# Mutating a minibinder against CqsS

The target was the CAI-1 autoinducer sensor kinase/phosphatase CqsS from Bacteroidota.

Target sequence: MENTILKGKKILIVEDDLPSRLYLNKILEKTGAILINAGDGGEAVIMAEKNPDIALILLDIQLPGLNGYAAATKIKKSGHKGKIVAQTAYSLADDLEKIRSSDFDDYIIKPIYPDQLIEKISTIIAKANLVI

Starting binder: ESERERRRRERNHRERERIQTILLFLQFVFGDSAEVQRALRRFRRLLRTIPPHRIPALYRELKRFAERQLARQ

Structure prediction before any mutation:
């Protein structure tokens, strides 16, 4: 069933673990969103630069090479307007505080459940659209 | 807790979360398969009791199972 908030919106999925990336794509494919993929932080920066109309970047913090914190910083410094949502494997207060003090707009805790993902990103994109 | 012990604990936690994600993937994509449902029950049981040093082998087994399901499409 298509999601009217997400239909036609570009979403960049950044995940190095292939099964995890396929799962996220499968969750979002029925929403009508346009899905773009990156397998590491460097590729994520390149794809964001090439696609300034990406509405949301779903970014794993724990990437090989250029980690998710560094990728988020580079994307924000480039002036990209898309919202950056961190994916994190754990929710300890210190981990979440670090995310909140970083260049992420929000976060989602793994394991990611389909309805929770769709609701979270739809809310973020809807709020961005309601700017007065 | 030493820095090395904390890093090992975090790595083990991350590996378990990757296993959980593959299980969710199998349920979401192949959940109508009786074979997959039986496998999911087995893998979930194993994950609850598995000693940490055996987790990498479980992850590899689970990845191979998922690959076989994808190949049968």

All structures and binding outcomes here were computed, and none was measured.

## 1. Glu17→Ile

The Glu17→Ile variant was predicted to form a tighter complex than the starting design. On binder helix 1, glutamate had rested against the target's Ala89 and Lys110, whereas isoleucine kept only Lys110. The site may suit a nonpolar side chain, which can lie along lysine's hydrocarbon stem without burying a charge. This variant became the incumbent, the best design so far.

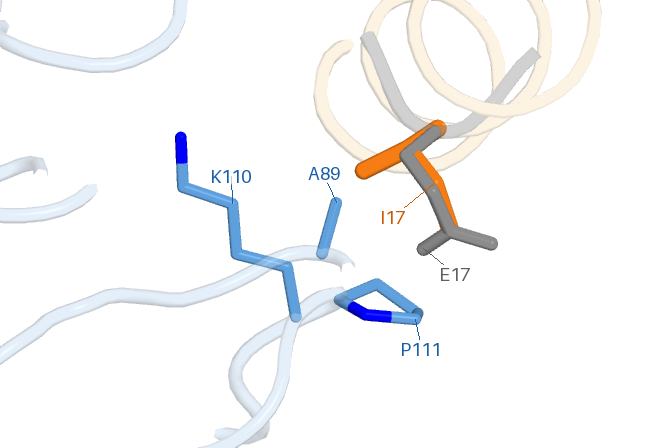
Glu17→Ile, with the old side chain in gray, the new in orange, and target Ala89, Lys110 and Pro111 in blue. The close-ups each come from a single predicted structure, whose polar contacts are dashed; the discussion ignores those that don't recur across predictions.

## 2. Glu15→Thr

Glu15→Thr left predicted binding about level with the incumbent's. Neither side chain made steady contact with the target from this helix 1 position, which probably explained the indifference. Glu15 stayed.

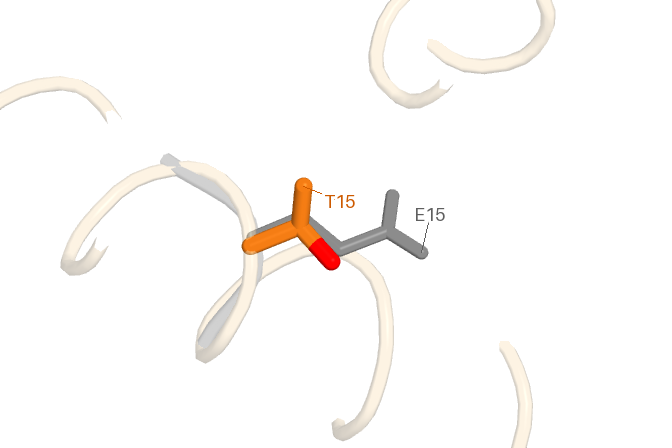
Glu15→Thr, with no target residue close enough to show.

## 3. Leu24→Gln/Val29→Gln

Built from the incumbent, Leu24→Gln/Val29→Gln was by far the weaker binder in the models. Leu24 had nestled among target Tyr23, Pro111 and Tyr113, but glutamine kept only Tyr23. Gln29 merely grazed target Lys26, where valine had packed.

A polar amide was probably a poor partner for the three rings around position 24, although neither mutation was tested alone. Both were dropped.

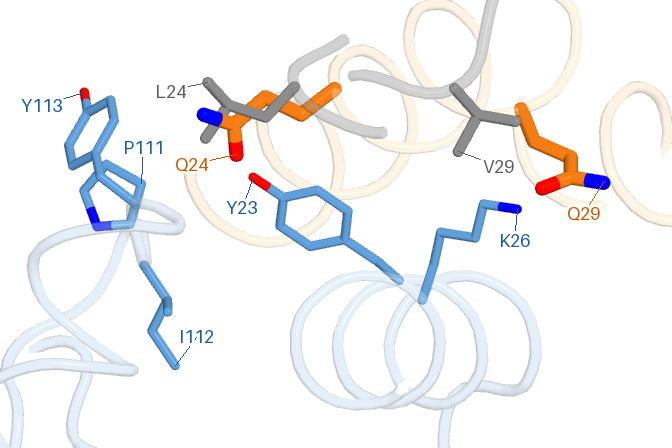
Leu24→Gln/Val29→Gln beside target Tyr23, Lys26, Pro111 and Tyr113.

## 4. Ile22→Val/Leu24→Ile

The Ile22→Val/Leu24→Ile complex was computed to be about as tight as the incumbent's. Ile24 retained target Tyr23, Pro111 and Tyr113, consistent with that patch accepting aliphatic side chains of this size. The shorter Val22 scarcely reached target Pro19, while binder Phe25 added a contact with target Lys26. The incumbent stood.

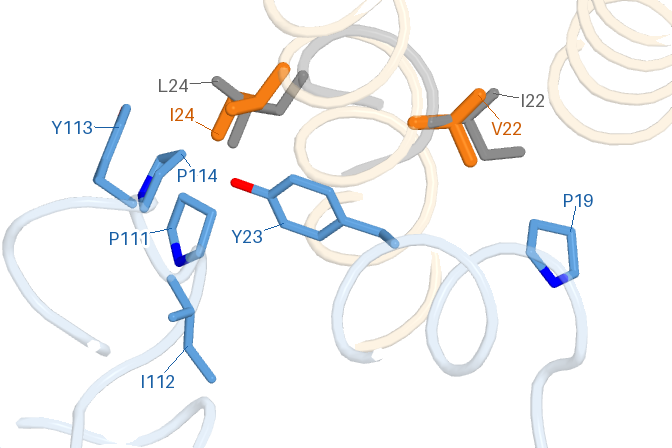
Ile22→Val/Leu24→Ile near target Pro19, Tyr23, Pro111 and Tyr113.

## 5. Ile17→Phe/Phe25→Asn

Ile17→Phe/Phe25→Asn made the binder far less potent in the prediction. Position 17 traded target Lys110 for Ala89, and position 25 lost target Leu22 while keeping Tyr23. The binder also shifted, and its His13 lost a hydrogen bond to the backbone of target Ala89.

Extra bulk at 17, lost hydrophobic surface at 25, or both could have been responsible. Neither mutation was kept.

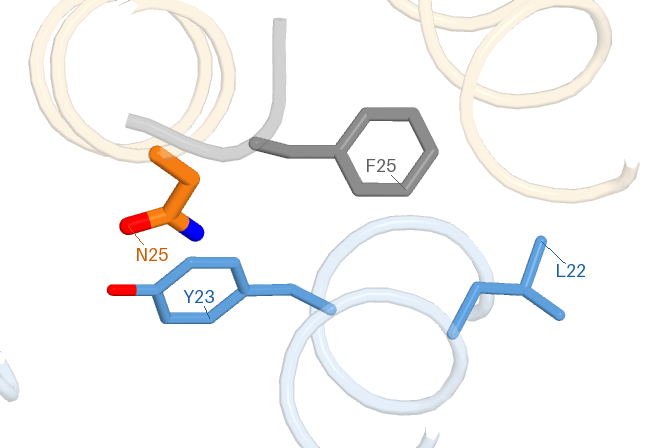
Phe25→Asn beside target Leu22 and Tyr23.

## 6. Leu24→Trp/Val29→Trp

The Leu24→Trp/Val29→Trp variant was a far weaker predicted binder than the incumbent and was discarded. Leu24 had engaged target Tyr23, Pro111 and Tyr113, and Val29 had met Lys26. The mutant could not be placed reliably on the target, so its contacts were unknown. Two indole rings may simply have been too much to accommodate.

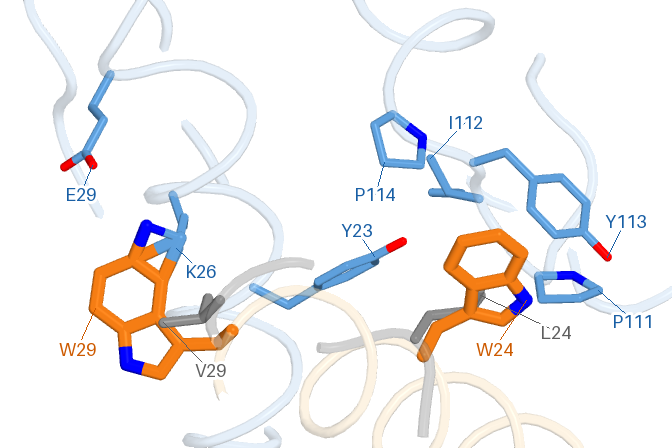
Leu24→Trp/Val29→Trp with target Tyr23, Lys26, Pro111 and Tyr113.

## 7. Ile55→Tyr

With Ile55→Tyr, the modelled complex was tighter than the incumbent's. This helix 3 position had no lasting target contact before or after, so the contacts did not explain the gain. An effect on the binder's own fold was one possibility. Tyr55 joined Ile17 in the new incumbent.

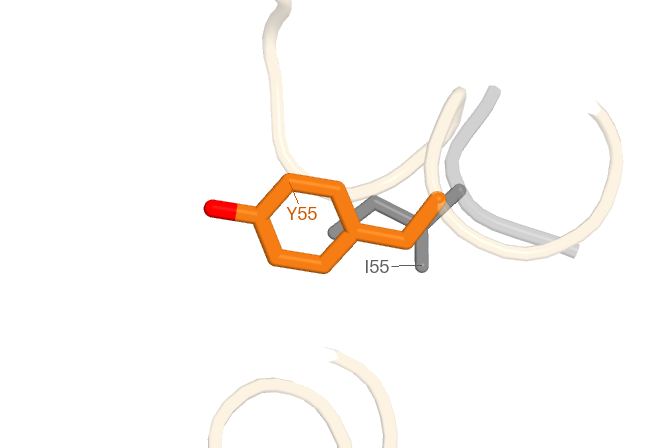
Ile55→Tyr, with no target residue near enough to draw.

## 8. Phe28→Met

Phe28→Met rendered the binder neither more nor less potent in the models. On helix 1, phenylalanine had covered target Lys26, Ile27 and Pro114. Methionine kept all three and added Tyr23, suggesting that a flexible hydrophobic chain could stand in for the ring. Phe28 remained.

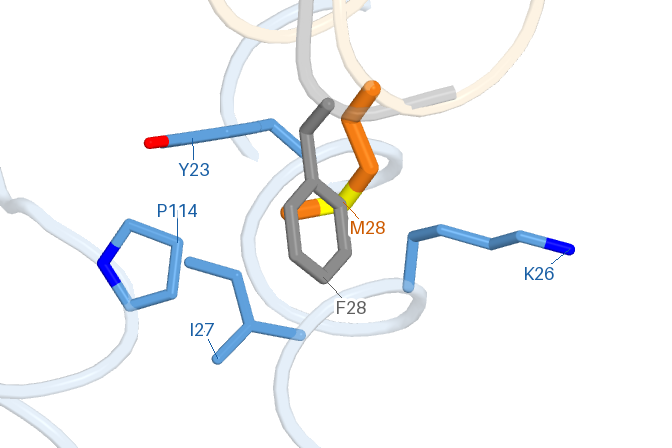
Phe28→Met among target Tyr23, Lys26, Ile27 and Pro114.

## 9. Leu62→Ala/Ala66→Leu

Made from the incumbent, Leu62→Ala/Ala66→Leu was predicted to be the stronger binder. Neither helix 3 position had steadily touched the target. Afterward Ala62 still did not, Leu66 just brushed target Pro19, and binder Phe25 gained target Lys26.

Moving bulk one turn along helix 3 may have helped seat helix 1, but the two effects were not separated. Both mutations were carried forward.

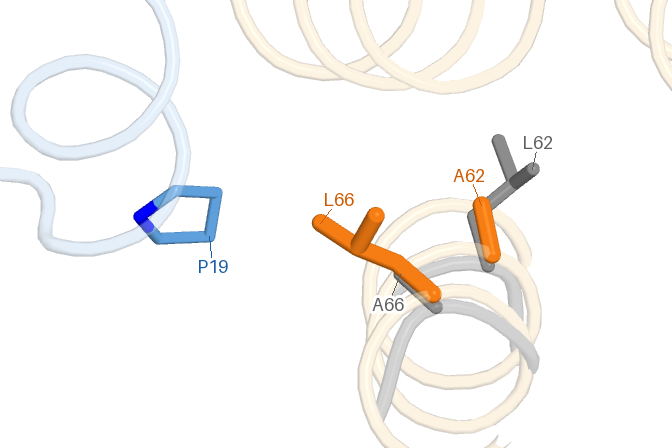
Leu62→Ala/Ala66→Leu with target Pro19.

## 10. Arg14→Glu/Phe25→Gln

The Arg14→Glu/Phe25→Gln complex was computed to be far less tight than the incumbent's. Arg14 had lain against target Gln62 and Tyr90, hydrogen bonding to the latter, while glutamate hardly reached Tyr90. Gln25 kept target Tyr23 but exchanged Leu22 and Lys26 for Pro19 and a hydrogen bond to Ser20. Binder Arg18 also lost its salt bridge to target Asp17.

The new hydrogen bond apparently could not repay these losses, and the pair was rejected.

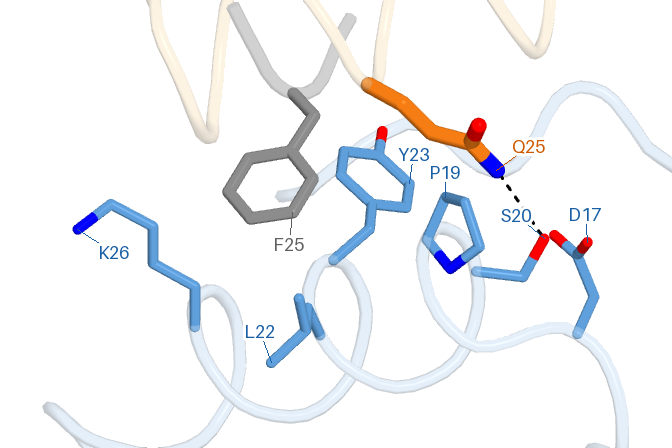
Phe25→Gln near target Pro19, Ser20, Leu22, Tyr23 and Lys26.

## 11. Ile17→Val

Ile17→Val left the binder's expected potency essentially unchanged. Valine met target Lys110 and Pro111, just as isoleucine did in the incumbent, so a smaller branched hydrophobe seemed sufficient. Ile17 was retained.

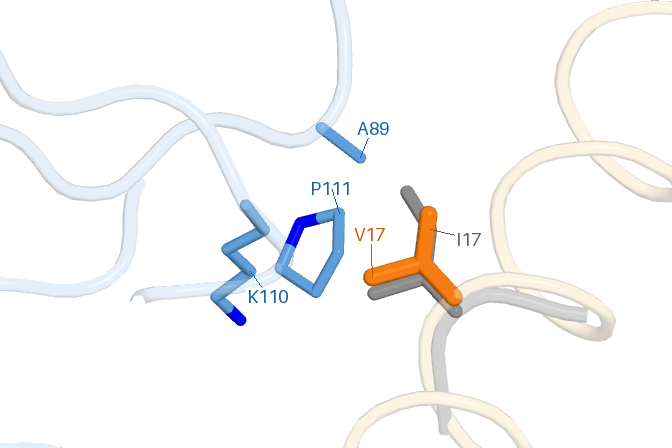
Ile17→Val beside target Ala89, Lys110 and Pro111.

## 12. Arg14→Glu

Introduced alone, Arg14→Glu gave a predicted binder neither stronger nor weaker than the incumbent. Glutamate lost target Gln62 but still packed against and hydrogen bonded to Tyr90. The salt bridge from binder Arg18 to target Asp17 disappeared again.

Since the charge reversal was tolerated, Phe25→Gln was the likelier cause of the large loss in variant 10, alone or in combination. Arg14 stayed.

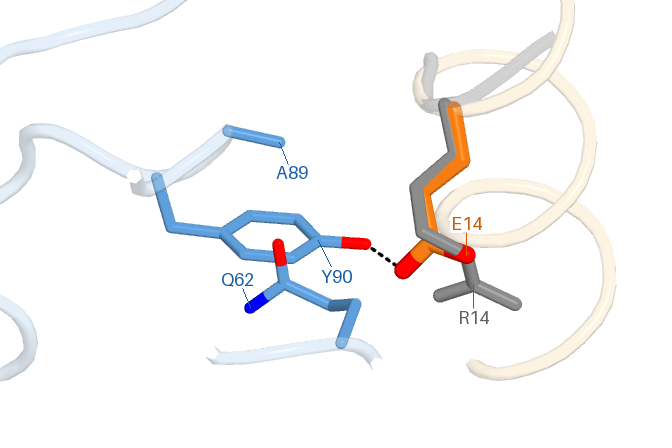
Arg14→Glu near target Gln62, Ala89 and Tyr90.

## 13. Glu10→Phe

The Glu10→Phe variant was modelled to bind about as tightly as the incumbent. Early in helix 1, phenylalanine preserved glutamate's packing against target Tyr90 but not its backbone hydrogen bond, and binder Arg14 lost its hold on Tyr90. Contact between the rings may have offset those losses. The mutation was not adopted.

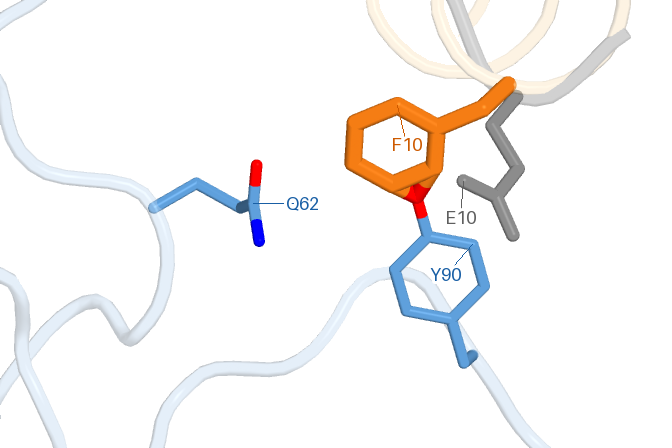
Glu10→Phe with target Gln62 and Tyr90.

## 14. Ile22→Gln

Ile22→Gln neither raised nor lowered predicted potency, and the incumbent stood. Isoleucine had leaned on target Pro19, which glutamine only skimmed, and binder Arg18 switched its salt bridge from target Asp17 to Asp16. Together with the earlier valine, this suggested that close packing at binder position 22 mattered little.

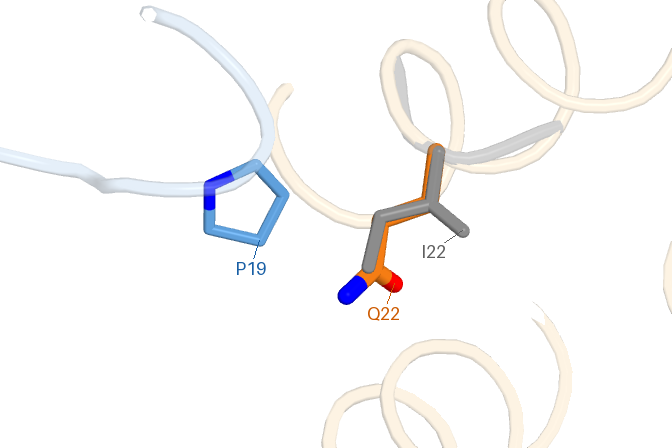
Ile22→Gln beside target Pro19.

## 15. His13→Glu/Phe28→Tyr

Derived from the incumbent, His13→Glu/Phe28→Tyr was about its equal in computed binding. His13 had touched target Ala89 and Tyr90 and hydrogen bonded to the Ala89 backbone, whereas glutamate made no stable contact. Tyr28 preserved the packing against target Lys26, Ile27 and Pro114.

The histidine contacts looked dispensable, unless tyrosine or small gains elsewhere compensated. Neither mutation was kept.

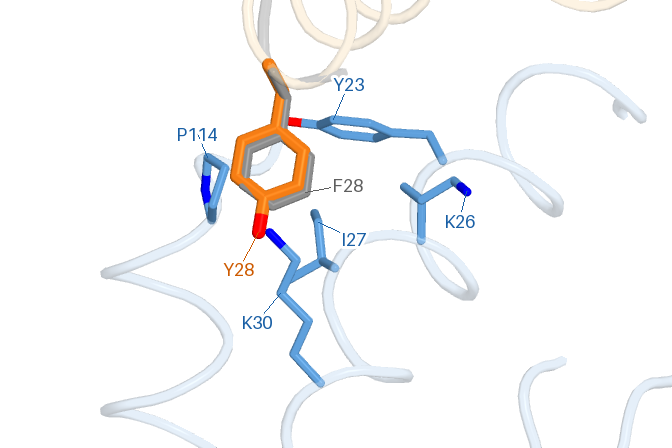
Phe28→Tyr among target Tyr23, Lys26, Ile27, Lys30 and Pro114.

## 16. Arg18→Lys/Ile22→Leu

The Arg18→Lys/Ile22→Leu complex was predicted to be about as tight as the incumbent's. Lysine stayed against target Asp17 without arginine's salt bridge, and leucine took over the contact with target Pro19. Both mutations conserved side-chain character, probably explaining the level result, and neither was carried forward.

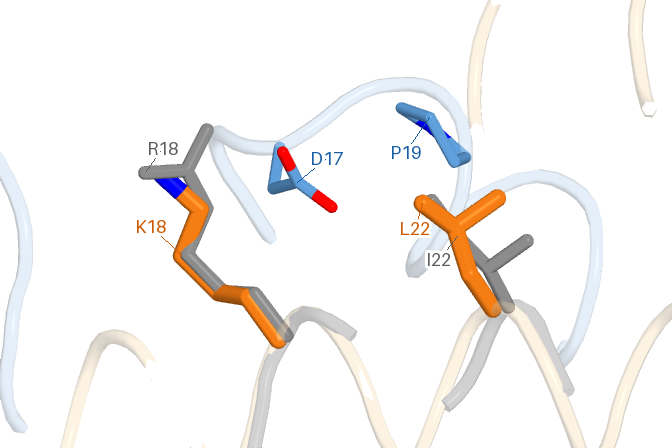
Arg18→Lys/Ile22→Leu near target Asp17 and Pro19.

## 17. Lys63→Asn

Lys63→Asn made no clear difference to modelled potency. Lysine had reached from helix 3 to target Pro19, while the shorter asparagine made only glancing contact. That packing therefore seemed peripheral. Lys63 remained.

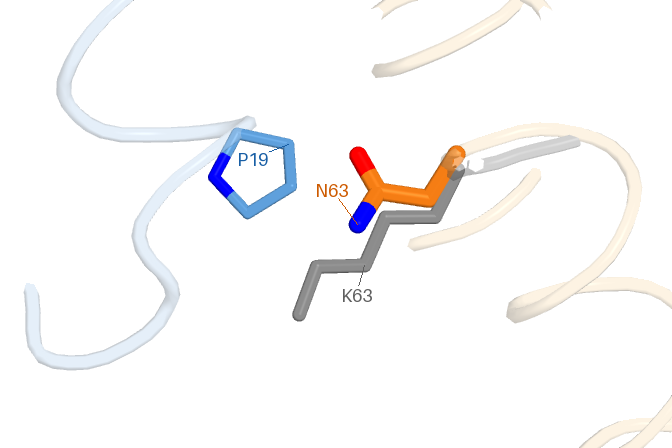
Lys63→Asn beside target Pro19.

## 18. Phe25→Leu/Phe28→Tyr

Built on the incumbent, Phe25→Leu/Phe28→Tyr was neither stronger nor weaker in predicted binding. Leu25 held target Leu22 and Tyr23 and swapped Lys26 for Pro19, while Tyr28 kept phenylalanine's partners. On helix 3, binder Leu66 and Leu70 settled against target Pro19 and Leu22, respectively.

Unlike the two amides tried at 25, leucine still covered target Leu22, suggesting that hydrophobicity mattered more than aromaticity. The incumbent was unchanged.

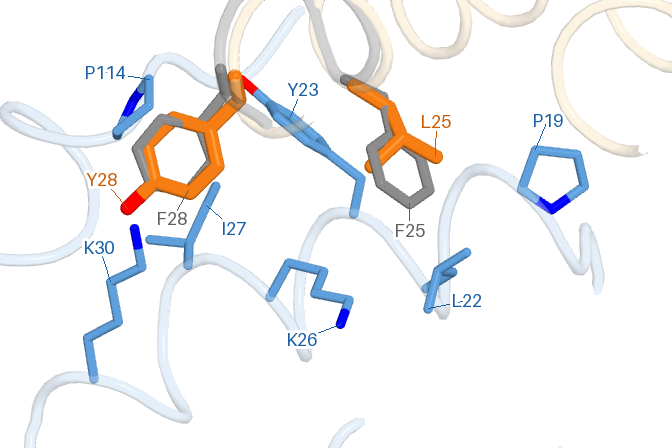
Phe25→Leu/Phe28→Tyr with target Pro19, Leu22, Tyr23, Lys26, Ile27 and Pro114.

## 19. Leu24→Ile

The Leu24→Ile variant was expected to bind about as tightly as the incumbent. Both isomers packed against target Tyr23, Pro111 and Tyr113, so, as in variant 4, the site appeared indifferent to where the chain branched. Leu24 stayed.

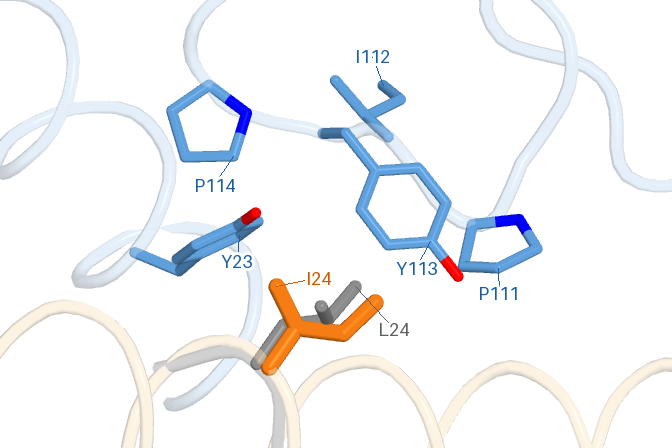
Leu24→Ile among target Tyr23, Pro111, Ile112, Tyr113 and Pro114.

## The best design and what the predictions favored

The best design was variant 9, carrying Glu17→Ile/Ile55→Tyr/Leu62→Ala/Ala66→Leu. It was predicted to bind far better than the start, with a confidently modelled interface.

Final sequence: ESERERRRRERNHRERIRIQTILLFLQFVFGDSAEVQRALRRFRRLLRTIPPHRYPALYREAKRFLERQLARQ

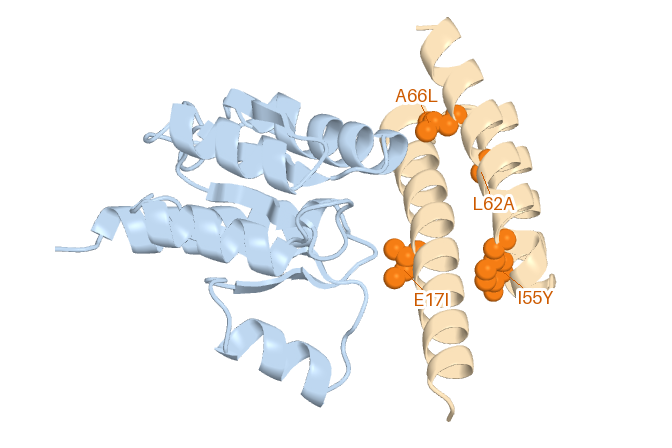
The final complex, with the target in pale blue, the binder in pale orange, and side chains that differ from the start as orange spheres.

The predictions favored a hydrophobic face on binder helix 1. That meant isoleucine or valine at 17 against target Lys110 and Pro111, and leucine or isoleucine at 24 among target Tyr23, Pro111 and Tyr113. Position 25 took phenylalanine or leucine over target Leu22 and Tyr23, while 28 accepted phenylalanine, methionine or tyrosine against target Lys26, Ile27 and Pro114.

Binder positions 10, 13, 14, 18, 22 and 63, facing target Tyr90, Asp17 or Pro19, tolerated substitution without clear benefit. On helix 3, the models preferred Tyr55 and the Ala62/Leu66 pair despite little direct contact.

The changes to avoid, all inferred from double mutants, were polar amides at 24 or 25 and possibly 29, tryptophans at 24 and 29 together, and perhaps a bulky ring at 17.